# Nanobody edits against a bacterial single-stranded DNA-binding protein

Target, a bacterial single-stranded DNA-binding protein: MLNKVIIMGRITADPELKKTASDKELTSFSVAVDQPPRNGEKKADFFRCTAWGNTAGFISKYFKKGAMILLEGSMHNDDYTDDKGVKHDGMTMTVTSASFTGERKEDASSEV

Starting binder, a nanobody (VHH) numbered sequentially along its chain: QVQLVESGGGLVQAGDSLRLSCAASGRTGRIIVTGWFRQAPGKERERVASIIRAIGDTDYADSVKGRFTISRDNAKRTLYLQMNTLKPEDTAVYYCAAQNSSFRVYWGQGTQVTVSS

The predicted pose of the binder on its target:
Amino acid sequence: MLNKVIIMGRITADPELKKTASDKELTSFSVAVDQPPRNGEKKADFFRCTAWGNTAGFISKYFKKGAMILLEGSMHNDDYTDDKGVKHDGMTMTVTSASFTGERKEDASSEV
Amino acid sequence: QVQLVESGGGLVQAGDSLRLSCAASGRTGRIIVTGWFRQAPGKERERVASIIRAIGDTDYADSVKGRFTISRDNAKRTLYLQMNTLKPEDTAVYYCAAQNSSFRVYWGQGTQVTVSS
Repeated sequence: MLNKVIIMGRITADPELKKTASDKELTSFSVAVDQPPRNGEKKADFFRCTAWGNTAGFISKYFKKGAMILLEGSMHNDDYTDDKGVKHDGMTMTVTSASFTGERKEDASSEV
Repeated sequence: QVQLVESGGGLVQAGDSLRLSCAASGRTGRIIVTGWFRQAPGKERERVASIIRAIGDTDYADSVKGRFTISRDNAKRTLYLQMNTLKPEDTAVYYCAAQNSSFRVYWGQGTQVTVSS
């Protein structure tokens, strides 16, 4: 069985490093991946990503909102029912590798 | 409205096994990590074992590695702890916990495990 995802895109908000009650480090963030233009229309796909441990530390330390990032990992179902009884269908990428893309950091950090 | 209820605790002798269960009810939101904690008299609560919900990776405290096994049944919303080769040092109140994506933690009320020599 193979479950491998590779994406390159821009982080939509600063990744924060957090700890669980079990003392595991994680960071969760979204990545926007531009689609090829169709009929002059531009769209992006948004991917929810979670990284754990050392990968979480690396991402949260070196990448900010707007930064280009290259991610490798796997995609998992992440469906749940919230506290209001509403069902949410979704998928989350578990990141196992994150890489710089060669883009200058100044170009990626255009906000406060 | 959220309830975590532990069961399976008791008094056993060193070398015995026990299996703890934790049944979840209520609407927890998106759970990211579940696990077992324990607190012995006069000590701080400590992590025993945990599972990352999405990928199933497990982690154990060094003191229980090789003796304890965490597992789950998602359909039953139940978390298990198989405790083998129990030692007097394992005597504690055992708590199950579930943490959602908003980092809210739900705790059970605990089940006592007592291991006599």

All structures and outcomes here are computed predictions, and none has been tested by experiment.

Trial 1. Two CDR2 edits, alanine 54 to proline and isoleucine 55 to leucine, together rank lower than the starting design. Pro54 rests against the target's His76, which alanine only grazes, but Leu55 gives up isoleucine's contact with His76 and keeps just the target's Thr94. The binder's Val33 and Phe37 also lose the target's Trp52 and Ala21, respectively. Either edit could be responsible, and neither is kept.

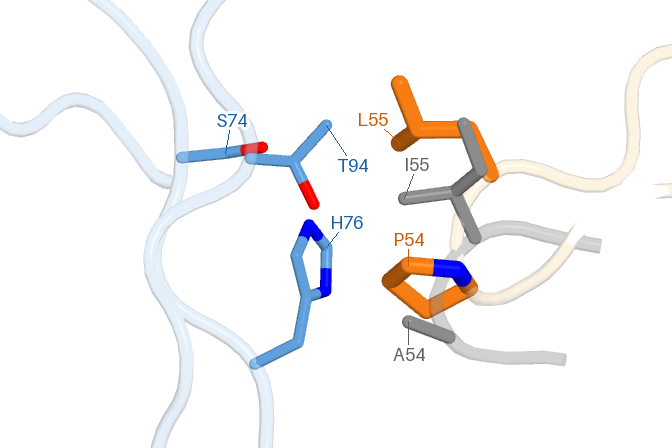
Alanine 54 to proline and isoleucine 55 to leucine near the target's Ser74, His76 and Thr94, with old side chains gray, new ones orange and target residues blue. Only one of the repeated predictions is pictured each time, with dashes for its possible hydrogen bonds; the text goes by what most predictions agree on, which may be fewer bonds.

Trial 2. Arginine 30 to phenylalanine in CDR1, with serine 50 to glutamate in CDR2, is strongly disfavored by the calculation. No reliable complex emerges. In the running best, Arg30 lies against the target's Asp78 and Tyr80 and forms a salt bridge with Asp78, while Ser50 only brushes the target's Ser22 and Lys24. Losing the salt bridge is a plausible cause, though the added glutamate may contribute.

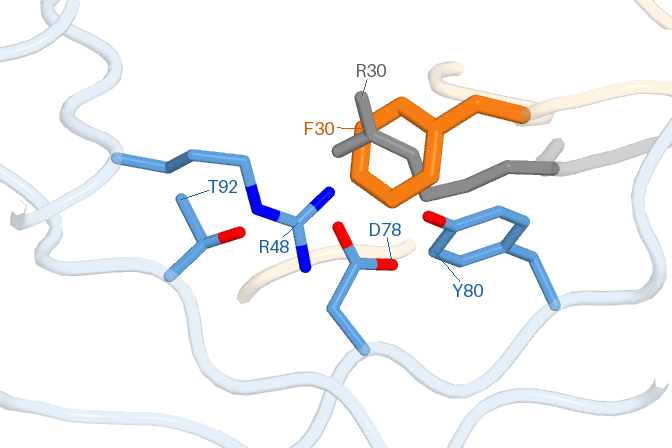
Arginine 30 to phenylalanine, with the target's Arg48, Asp78, Tyr80 and Thr92.

Trial 3. With isoleucine 32 to threonine in CDR1, the design ranks far lower. Its placement on the target becomes uncertain. Ile32 makes only faint contact with the target's Thr20, Leu26 and Trp52, so direct contacts hardly explain the drop. Its size and hydrophobicity may instead support the shape of the loop.

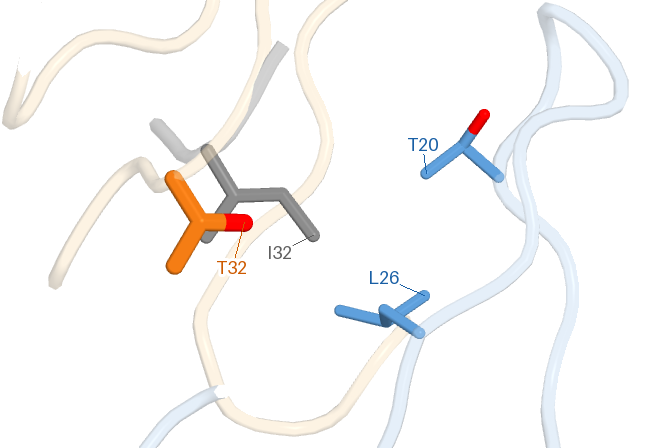
Isoleucine 32 to threonine beside the target's Thr20 and Leu26.

Trial 4. Alanine 54 to proline, now paired with aspartate 59 to glutamate in CDR2, is predicted to bind worse. Pro54 again meets the target's His76, and Glu59 preserves aspartate's salt bridge to the target's Lys24. The binder gains contacts through Gly29, Arg30 and Arg53, but Val33 and Phe37 lose the same partners as in trial 1. Proline is common to both trials and may shift the loop, although it is never tested alone.

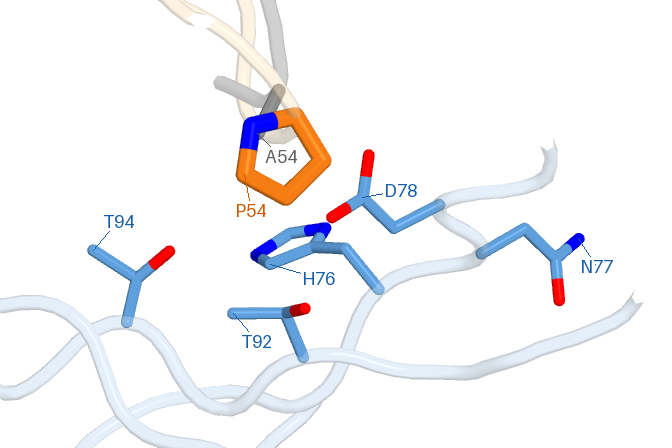
Alanine 54 to proline, with the target's His76, Asn77, Asp78, Thr92 and Thr94.

Trial 5. Changing isoleucine 52 to leucine in CDR2 puts the design far below the running best. The binder's Ile52 sits against the target's Lys24 and Trp52, whereas the leucine variant finds no dependable pose. The two side chains match in size and hydrophobicity but branch at different carbons, which suggests that shape matters here.

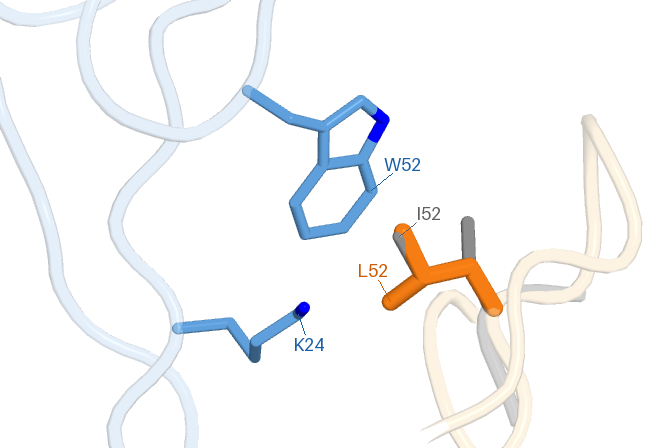
Isoleucine 52 to leucine next to the target's Lys24 and Trp52.

Trial 6. Glutamine 99 to glutamate in CDR3 is favored by the calculation and becomes the running best. Like glutamine, Glu99 leans on the target's Thr20 and hydrogen bonds to the backbone of its Ala21. The binder's Phe103 loses contact with Thr20, and no new contact accounts for the gain. A carboxylate may accept the hydrogen bond more strongly, or suit a target segment that carries Lys18, Lys19 and Lys24.

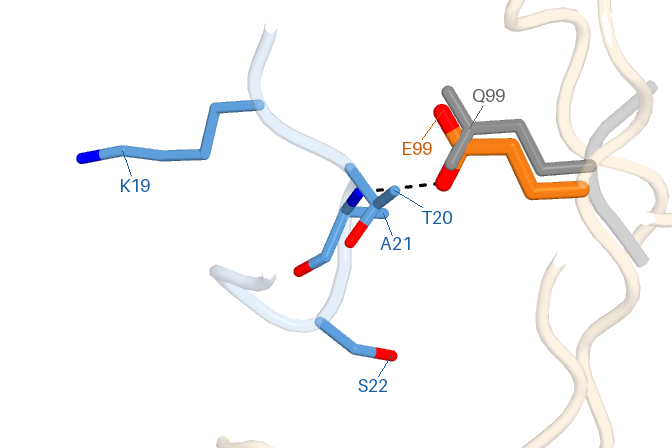
Glutamine 99 to glutamate along the target's Lys19, Thr20, Ala21 and Ser22.

Trial 7. Taking the same position from glutamate 99 to glycine ranks far lower. The prediction no longer settles on a binding arrangement. Glycine has no side chain to cover the target's Thr20 or reach the Ala21 backbone, and it makes the loop more flexible. The interactions shared by glutamine and glutamate therefore appear to anchor CDR3.

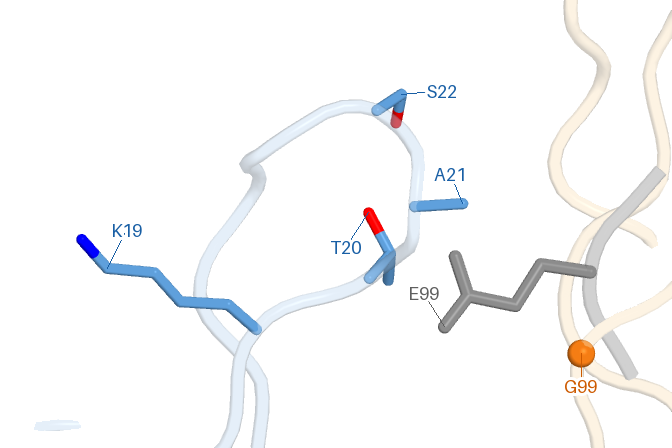
Glutamate 99 to glycine along the target's Lys19, Thr20, Ala21 and Ser22.

Trial 8. The CDR1 pair of arginine 27 to phenylalanine and valine 33 to asparagine is disfavored. Arg27 lies along the target's Asp83 and Gly85, while Phe27 only skims its Thr81. Asn33 stays on the target's Thr20 and adds hydrogen bonds to Thr20 and Ser22, but gives up valine's contact with the target's Trp52. The binder's Phe37 also leaves Ser22. The new hydrogen bonds apparently do not make up for these losses, and the effects of the two edits cannot be separated.

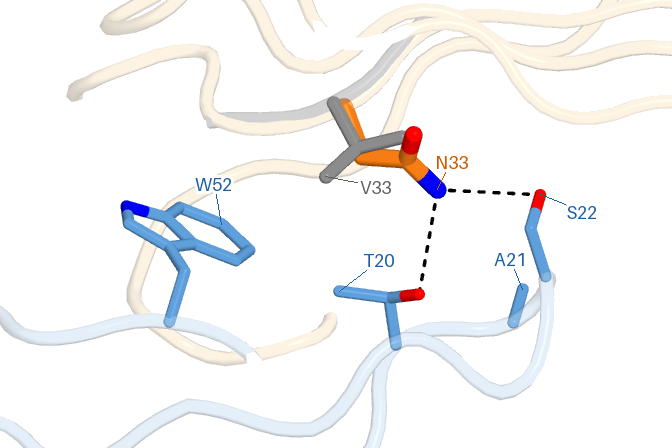
Valine 33 to asparagine among the target's Thr20, Ala21, Ser22 and Trp52.

Trial 9. For isoleucine 32 to tyrosine, predicted binding is much worse. The complex cannot be modelled with confidence, even though Ile32 sits only lightly against the target's Thr20, Leu26 and Trp52. Since the smaller threonine fares similarly, this position probably needs a nonpolar side chain close to isoleucine in size.

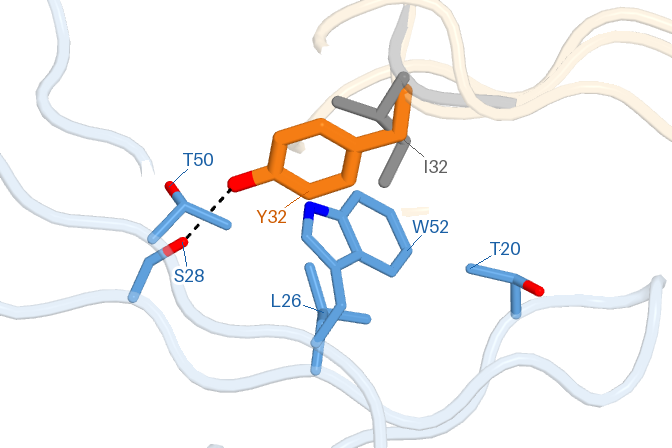
Isoleucine 32 to tyrosine, with the target's Thr20, Leu26, Ser28, Thr50 and Trp52.

Trial 10. Valine 33 to isoleucine ranks higher and is carried forward alongside Glu99. Ile33 retains valine's contacts with the target's Thr20 and Trp52 and extends to its Lys24. The extra carbon likely fills a little more space while preserving the branched, nonpolar shape. Lysine can be a good partner for such a group, because its charge sits at the end of a long hydrocarbon stem.

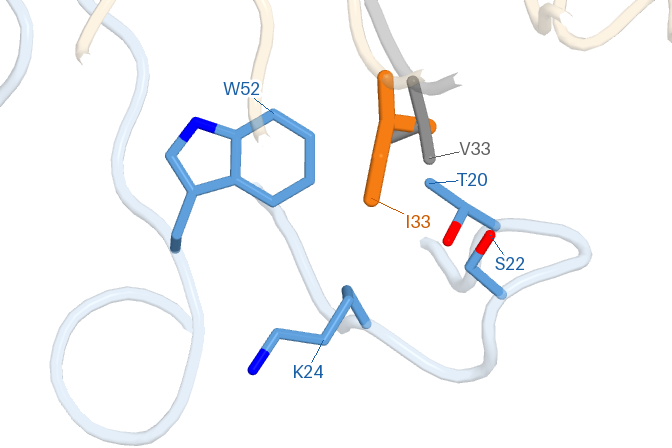
Valine 33 to isoleucine among the target's Thr20, Ser22, Lys24 and Trp52.

Trial 11. The calculation strongly disfavors aspartate 59 to proline. Asp59 forms a salt bridge with the target's Lys24, and the proline variant has no trustworthy pose. Proline removes the charge, but it also restricts the backbone and lacks an amide hydrogen. It may therefore distort the binder's strand at the end of CDR2, so the drop need not come from the missing salt bridge.

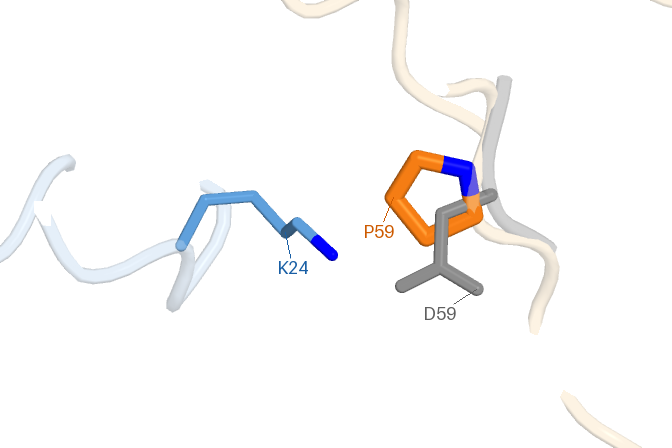
Aspartate 59 to proline near the target's Lys24, with the variant laid onto the earlier design's pose.

Trial 12. Alanine 54 to valine in CDR2, combined with phenylalanine 103 to methionine in CDR3, is predicted to bind better. Both edits join the running best. Val54 touches the target's His76 and Asp78, though alanine's backbone hydrogen bond to His76 is gone. Met103 keeps the target's Lys18 and exchanges Leu26 for Lys19 and Thr20, perhaps because its flexible chain can follow that strand. The binder's Arg27 also settles against the target's Asp83, Lys84 and Gly85, while Arg30 and Ile32 each lose some packing. The gain belongs to the pair, as neither edit is tried alone.

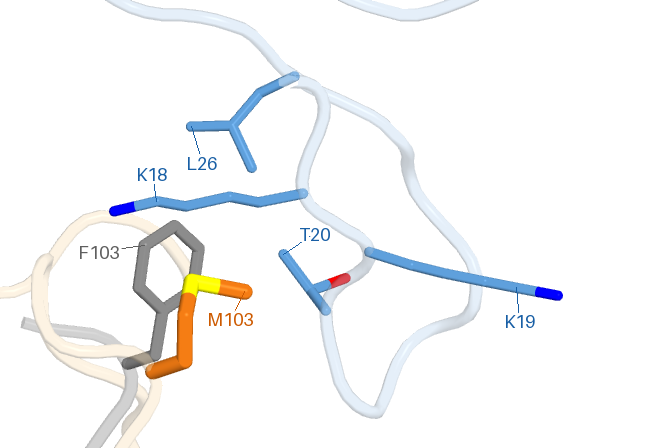
Phenylalanine 103 to methionine beside the target's Lys18, Lys19, Thr20 and Leu26.

Trial 13. The design carrying isoleucine 52 to glutamate ranks lower. Both side chains contact the target's Trp52, so the contacts alone do not explain the difference. A carboxylate may be a poorer neighbor for the aromatic ring. Yet the nonpolar leucine drops further, in an earlier background, which points to isoleucine's particular shape more than to hydrophobicity alone.

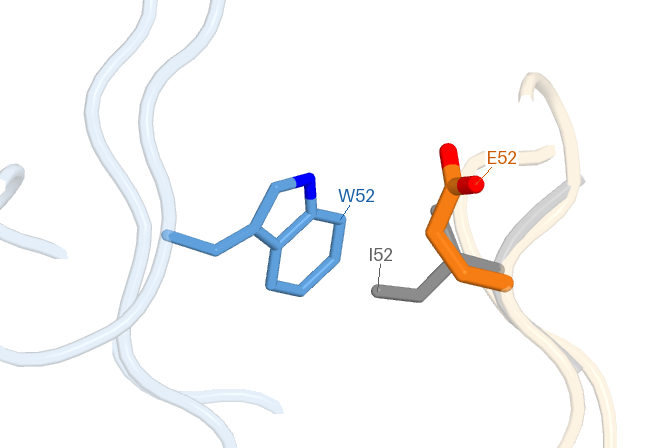
Isoleucine 52 to glutamate against the target's Trp52.

Trial 14. Aspartate 59 to glycine leaves the ranking about the same, and Asp59 stays. Gly59 scarcely reaches the target's Lys24, losing both the packing and the salt bridge, while the binder's framework Arg47 gains a hydrogen bond to the backbone of the target's Ser22. The salt bridge thus seems dispensable or easily offset, which supports a backbone explanation for the proline result.

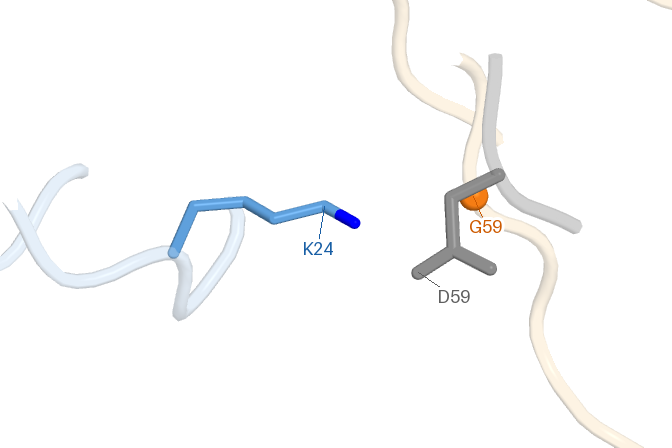
Aspartate 59 to glycine near the target's Lys24.

Trial 15. Arginine 30 to glutamate is predicted to bind far worse. Glu30 still rests on the target's Tyr80 but cannot form the salt bridge with its Asp78. The binder's Val54 also loses Asp78, and Arg27 loses the target's Lys84 and Gly85, despite added contacts from Ile32 and Arg47. Although Arg30 sits near the target's like-charged Arg48, reversing its charge does not help. Pairing with Asp78 seems to matter more, consistent with trial 2.

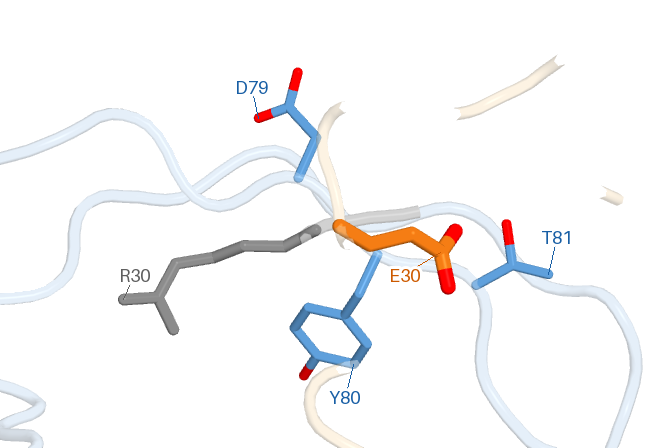
Arginine 30 to glutamate near the target's Asp79, Tyr80 and Thr81, with the old binder laid onto the new pose.

Trial 16. With valine 54 to leucine, predicted binding is essentially unchanged, so the running best keeps Val54. Leu54 holds the target's His76 and Asp78 and also reaches Thr92. The binder's Arg30 and Ile32 regain packing against the target's Asp78 and Trp52, respectively. The site seems to have room for a larger aliphatic group without rewarding it.

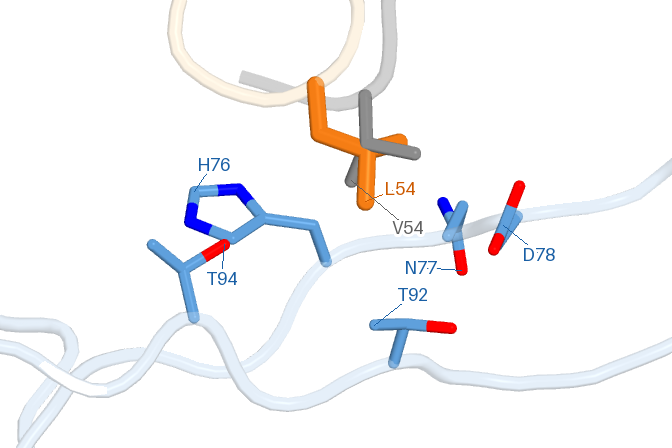
Valine 54 to leucine, with the target's His76, Asn77, Asp78, Thr92 and Thr94.

Trial 17. Valine 105 to leucine in CDR3 ranks about level with the running best and is not adopted. Leu105 makes fuller contact with the target's Ala21, which valine only grazes, but the binder's Met103 loses the target's Lys19. The two changes may simply cancel.

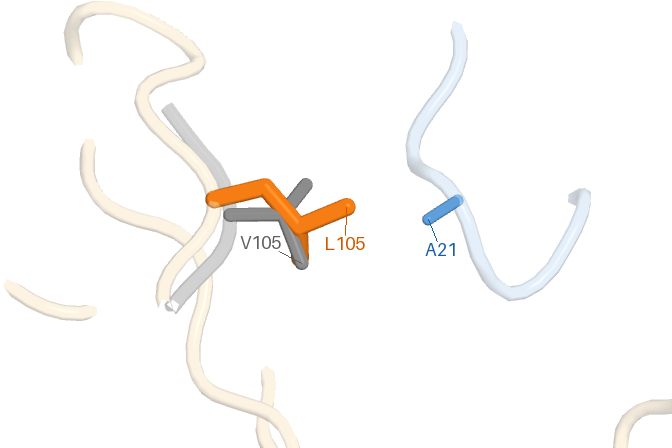
Valine 105 to leucine beside the target's Ala21.

The best design overall comes from trial 12 and differs from the start at Ile33, Val54, Glu99 and Met103. It ranks far higher than the starting design, and its interface is predicted with confidence.

Final binder: QVQLVESGGGLVQAGDSLRLSCAASGRTGRIIITGWFRQAPGKERERVASIIRVIGDTDYADSVKGRFTISRDNAKRTLYLQMNTLKPEDTAVYYCAAENSSMRVYWGQGTQVTVSS

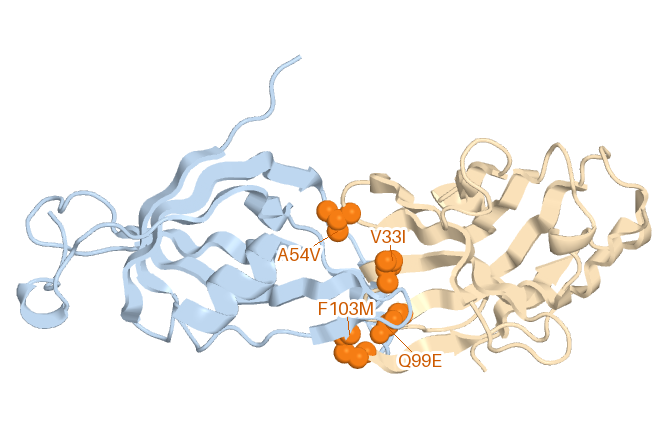
The whole final complex, with the target pale blue, the binder pale orange and the side chains that differ from the start as orange spheres.

The predictions favor a binder that holds two regions of this target. Along the target's Lys18 to Leu26 and at its Trp52, they favor glutamate at binder position 99 for the Ala21 backbone hydrogen bond, and isoleucine at 32, 33 and 52 for close nonpolar fit. The binder's Met103, Phe37 and Arg47 add to this surface. Along the target's His76 to Gly85, they favor arginine at binder position 30 to pair with Asp78, which the binder's Arg53 also engages. Valine or leucine suits binder position 54, with Ile55 and Arg27 making further contacts.

The calculation disfavors an acid at binder position 30, glycine at 99, proline at 59 and every replacement tried at 32 and 52. Proline at 54 is suspect, though seen only in pairs. Extra bulk at 54 or 105 brings no predicted gain, and the salt bridge from position 59 to the target's Lys24 appears optional.